Client: What is the target, and where does the binder sit on it?

Consultant: It is a Streptomyces protein of the WXG100 family, associated with type VII secretion. The binder, a nanobody, lies against a helical surface. All structures and outcomes here are model predictions, not experimental results.

Client: These are the sequences, each numbered sequentially rather than by an antibody scheme.

Target: MAGDGMKGADTSQLRTLSKTFGHQHTNLHELITALNNATKTSPSYWKGPRADRFRDDWEELRPTLSKFVDSLERARKETNSAAEANDQING

Starting nanobody: QVQLQESGGGLVQAGGSLRLSCAASGNTSGILATGWYRQAPGKEREFVASIDVLDLTKYADSVKGRFTISRDNAKNTVYLQMNSLKPEDTAVYYCAVDRIVNRDTGETADYWGQGTQVTVSS

How do they meet?

Consultant: The nanobody's CDR1 rests on target H25 and H29. CDR2 reaches target I32, N36, K40, R62 and S66, while CDR3 extends to T26, E30, E73 and R76. Each candidate mutates the nanobody and is compared with the parent, the best design so far.

Client: What does L32→I do in CDR1?

Consultant: It is predicted to be neutral, so the parent stays. Leucine packs against target H25 and H29, whereas isoleucine only grazes them, V69 and E73. Binder D55 also loses its hydrogen bond to target N36, apparently at little cost.

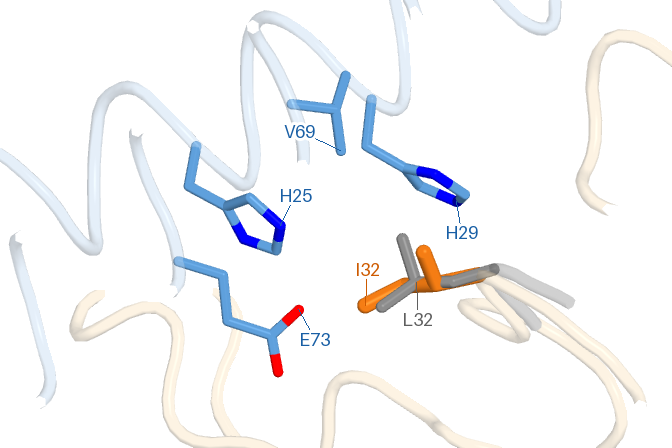
L32→I beside target H25, H29, V69 and E73, with the old side chain gray, the new one orange and target residues blue. Dashes in these pictures mark polar contacts in a single prediction; the description keeps to bonds found in a majority of the models.

Client: And G106→K in CDR3?

Consultant: Predicted binding is far weaker. The glycine's backbone hydrogen-bonds to target R76, but with lysine no reliable binding arrangement emerges. The loop may need glycine's small size or flexibility.

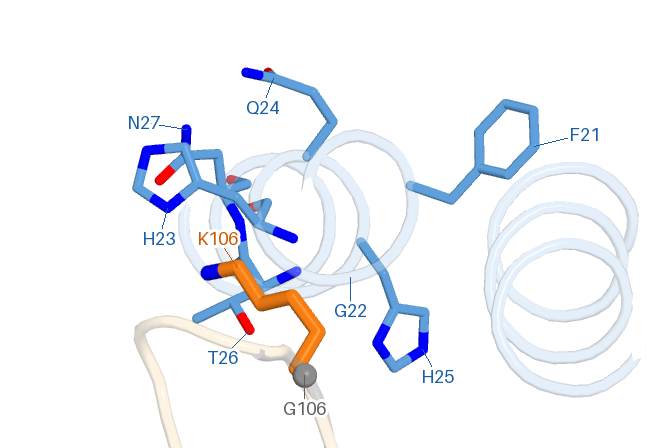
G106→K laid onto the parent's pose, near target G22, H23 and T26.

Client: What about D55→K in CDR2 with G106→F?

Consultant: The pair is expected to reduce affinity sharply, and its placement is uncertain. D55 normally hydrogen-bonds to target N36 and forms a salt bridge with K40, which lysine could repel. Phenylalanine adds bulk at the glycine, so either mutation could be responsible.

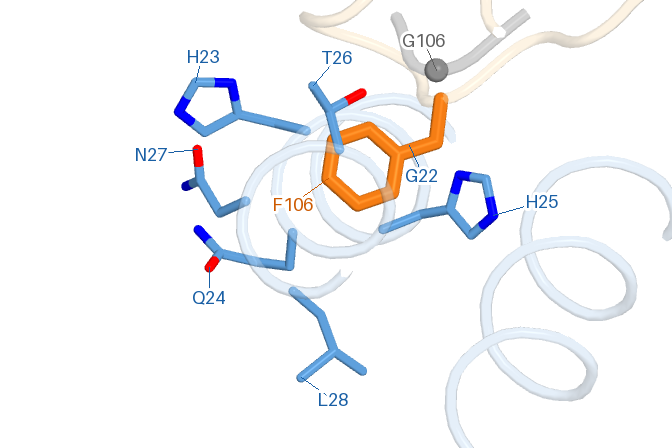
G106→F laid onto the parent's pose, near target H23, H25 and T26.

Client: How does D55→Y fare with T105→P in CDR3?

Consultant: It is predicted to be strongly deleterious, again without a dependable pose. Tyrosine removes the charge facing target K40. T105 only brushes target G22, H23 and R76, but proline could distort its loop. The two effects cannot be separated here.

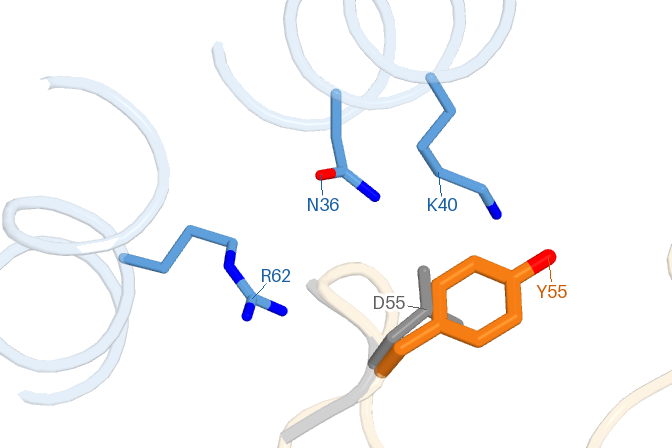
D55→Y laid onto the parent's pose, near target N36, K40 and R62.

Client: Suppose CDR1 takes L32→N?

Consultant: Predicted binding is about the same, and the parent is retained. Asparagine keeps the packing on target H29 but not H25. A new hydrogen bond from binder I31's backbone to H29 may compensate.

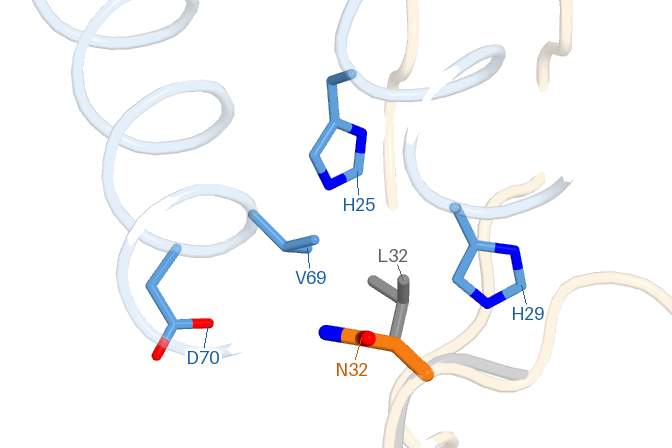
L32→N with target H25, H29, V69 and D70.

Client: What happens with D52→Y in CDR2?

Consultant: It is predicted to diminish binding. Aspartate hydrogen-bonds to target S66, while the tyrosine variant has no trustworthy pose. A large ring may fit poorly where a short polar group serves.

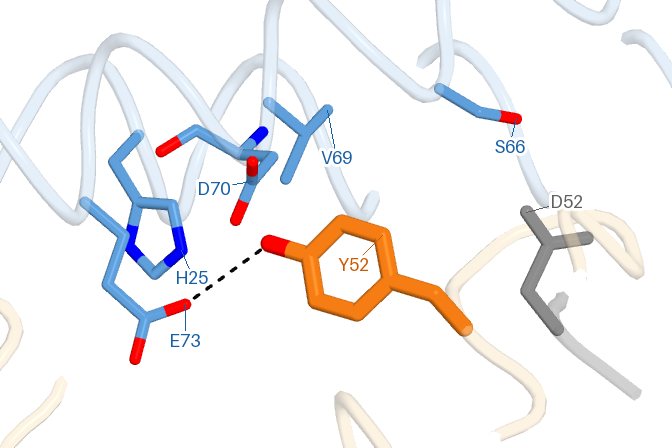
D52→Y with target S66, V69 and D70.

Client: And I31→H in CDR1 with D55→N?

Consultant: Predicted binding is much weaker, and the complex cannot be placed with confidence. I31 makes only glancing contact with target H29, and asparagine cannot keep D55's salt bridge to target K40. Which mutation matters more is unclear.

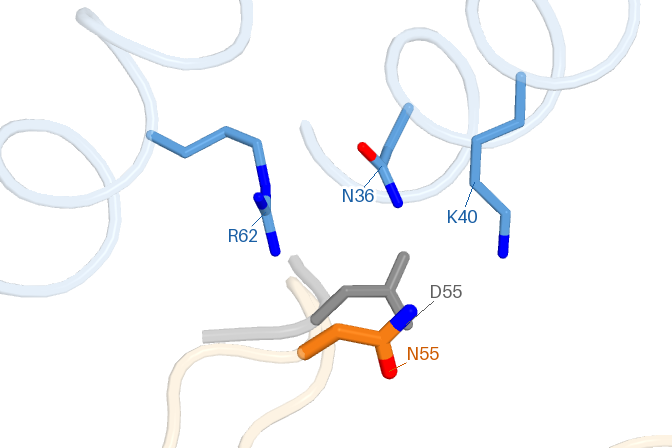
D55→N with target N36, K40 and R62.

Client: What about L32→I with V53→F in CDR2?

Consultant: This is expected to enhance affinity, and it becomes the parent. Binder I32 packs on target H25. Valine at 53 contacts target H29, I32 and T33, with a backbone hydrogen bond to N36. Phenylalanine keeps H29 and I32 and trades the others for V69. Since L32→I alone is neutral, the likely source of the gain is the ring bridging hydrophobic side chains on neighboring helices.

Elsewhere, binder D55 leaves target N36 and K40 for a salt bridge with R62, and binder D98 now sits near the like-charged target E73.

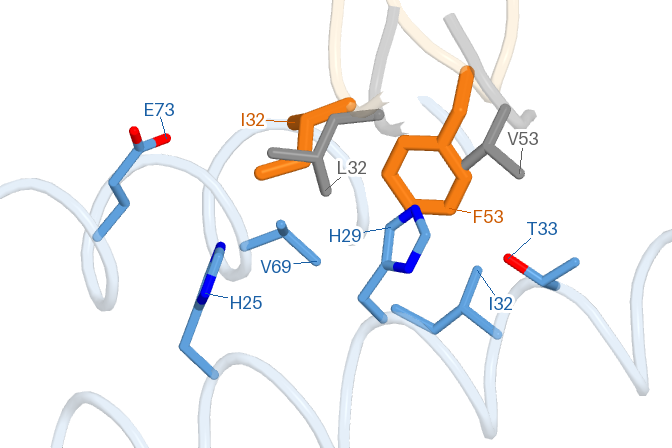
V53→F and L32→I with target H25, H29, I32, T33 and V69.

Client: How do N102→D and G106→R do in CDR3?

Consultant: Together they are predicted to be deleterious. N102's light contact with target T26 disappears, and arginine packs on target H23 in place of glycine's backbone bond to R76. Losing that bond may matter, as may adding an acid near target E30.

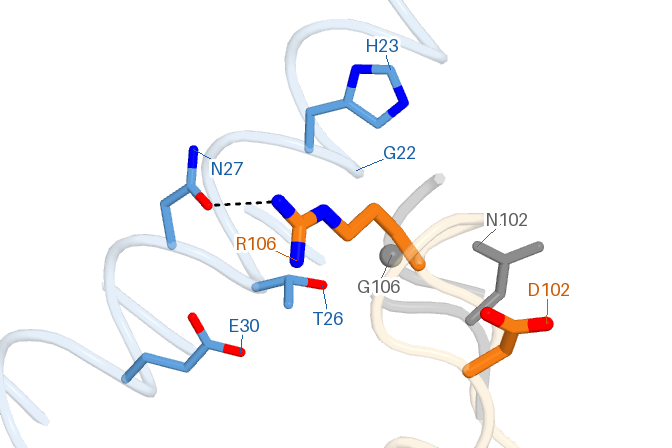
G106→R and N102→D with target H23, T26 and E30.

Client: What does F53→I do?

Consultant: It is expected to reduce affinity. Isoleucine contacts target I32 and T33 but loses H29 and V69, and binder D104 loses a backbone hydrogen bond to target H23. Hydrophobicity alone seems insufficient without the ring's reach.

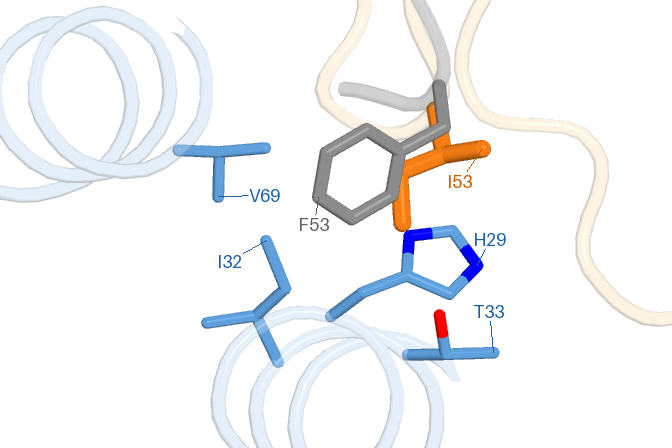
F53→I with target H29, I32, T33 and V69.

Client: And K58→R in CDR2?

Consultant: Predicted binding is essentially unchanged, so it is not carried forward. Lysine scarcely meets target D70, and arginine finds no lasting partner, as suits a peripheral position.

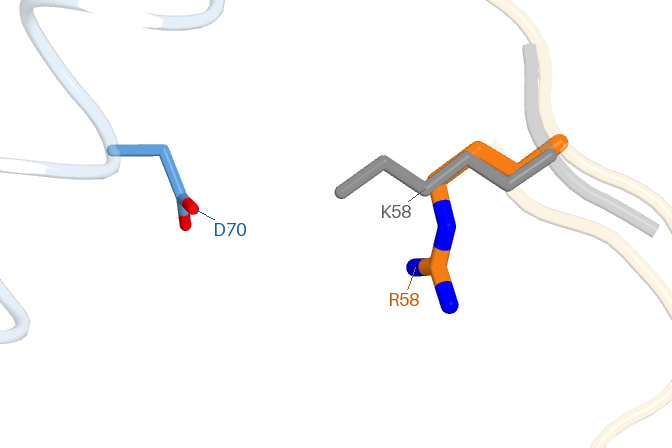
K58→R with target D70.

Client: What about F53→Y with D55→F?

Consultant: The combination is predicted to diminish binding greatly, leaving no credible pose. Tyrosine may push a hydroxyl into the hydrophobic contact with target I32 and V69, while phenylalanine at 55 cannot form the salt bridge to target R62. Neither can be singled out.

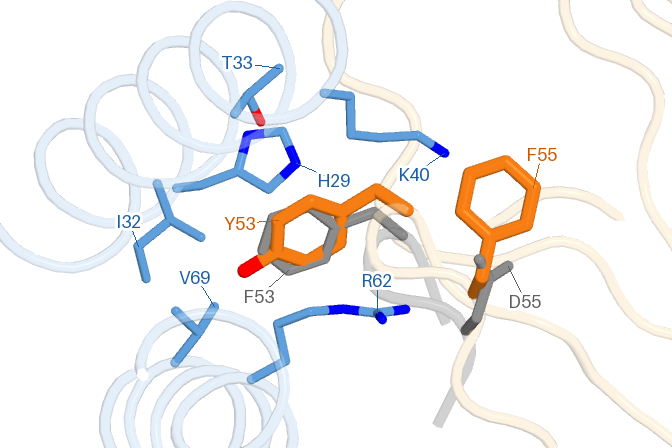
F53→Y and D55→F with target H29, I32, R62 and V69.

Client: And D55→Y alone?

Consultant: That is predicted to be neutral, and the parent stands. Tyrosine gives up the salt bridge to target R62 and merely skims it and K40, so the bridge looks dispensable here. The steep predicted loss with T105→P may therefore come from the proline, although that candidate has a different parent.

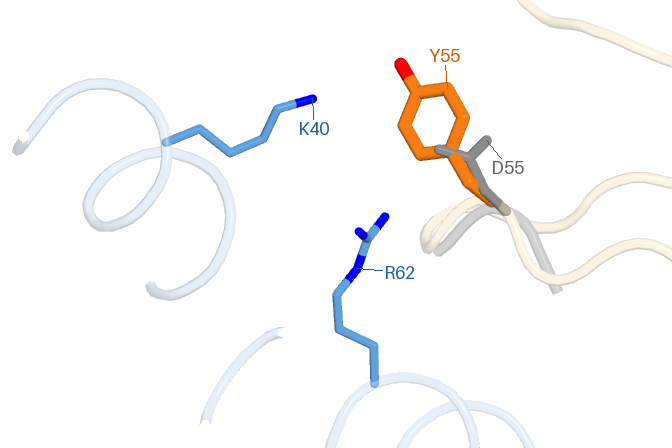
D55→Y with target K40 and R62.

Client: How about D52→S with L56→F, both in CDR2?

Consultant: Predicted binding is weaker. Serine loses the hydrogen bond to target S66, while phenylalanine keeps leucine's packing on S66 and adds P63. Serine may be too short, though the ring could also be at fault.

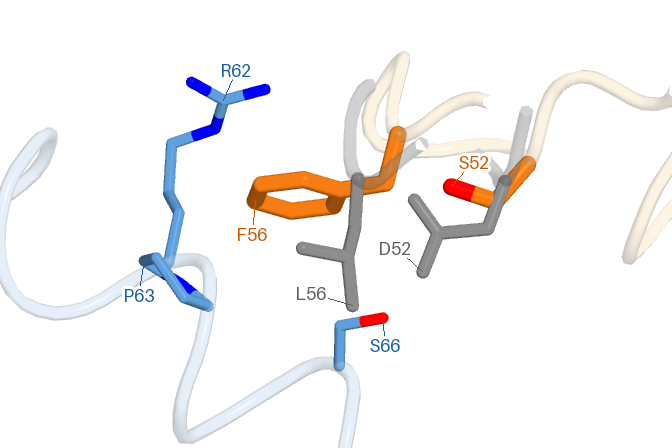
D52→S and L56→F with target R62, P63 and S66.

Client: What does D98→K do in CDR3?

Consultant: It is predicted to boost binding, making this the new parent. Aspartate sits close to the negative target E73, whereas lysine packs against it and forms a salt bridge. Turning repulsion into attraction plausibly outweighs lysine's proximity to the positive target K77.

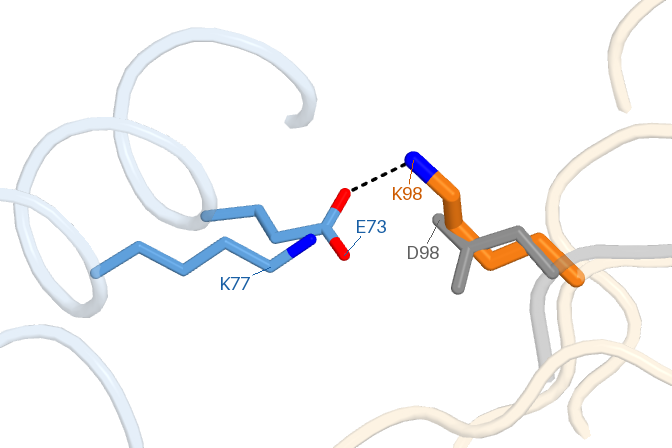
D98→K with target E73 and K77.

Client: And the binder's I32→L with D52→N?

Consultant: The pair is predicted to be neutral and is not kept. Leucine turns light contact with target H25 and H29 into packing, and asparagine preserves the hydrogen bond to S66, although binder D55 loses its bridge to target R62. Position 52 seems to need hydrogen bonding more than charge.

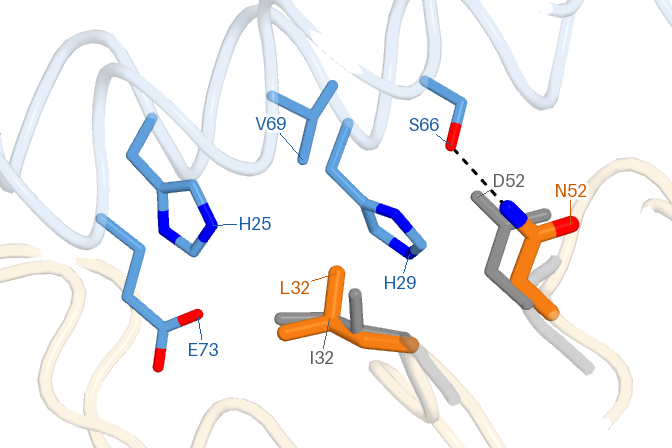
Binder I32→L and D52→N with target H25, H29 and S66.

Client: What about the binder's I32→L with K98→H?

Consultant: Predicted binding is stronger, and both are adopted. Leucine again packs on target H25 and H29. Histidine still packs on target E73, with a hydrogen bond replacing the salt bridge, and being mostly uncharged it avoids lysine's repulsion from K77. Other swaps at 32 suggest little effect there, which points toward histidine, but neither mutation appears alone on this parent.

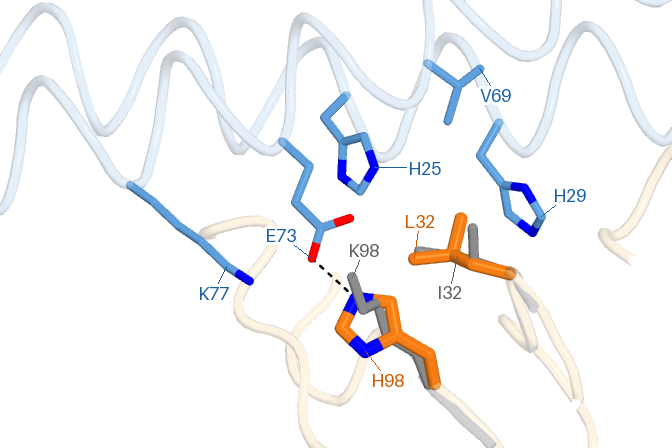
Binder I32→L and K98→H with target H25, H29, E73 and K77.

Client: Which design is best overall?

Consultant: That one, with this sequence: QVQLQESGGGLVQAGGSLRLSCAASGNTSGILATGWYRQAPGKEREFVASIDFLDLTKYADSVKGRFTISRDNAKNTVYLQMNSLKPEDTAVYYCAVHRIVNRDTGETADYWGQGTQVTVSS

Position 32 is back to leucine, so its net mutations are V53→F and D98→H. Its predicted binding is far stronger than the starting nanobody's, and its interface is modelled with confidence.

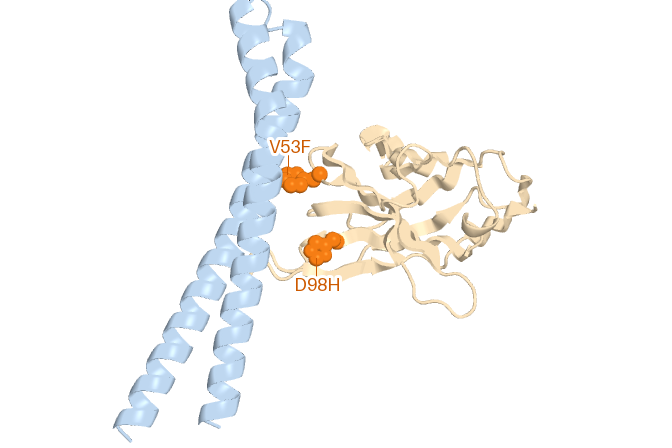
The final complex, with the target pale blue, the binder pale orange and side chains that differ from the start as orange spheres.

Client: So what does this target want from a binder?

Consultant: The predictions favor phenylalanine at binder position 53, spanning target H29, I32 and V69. At 98 they favor a partner for target E73, with histidine in the best design and lysine preferred to aspartate. Position 52 suits aspartate or asparagine, hydrogen-bonded to target S66, and 106 suits glycine, its backbone bonded to target R76.

The unmutated supports are binder L54 against target I32, N36, R62 and L65, binder I100 against target H25 and H29, binder R103 paired with target E30, and binder T108 bonded to target E73. Binder positions 32 and 58 tolerate the changes tried, and 55 accepts tyrosine alongside F53, though every double mutation involving 55 is predicted to be strongly deleterious.

The predictions argue against an acid at 98, a smaller aliphatic side chain at 53, and bulky residues at 52 or 106.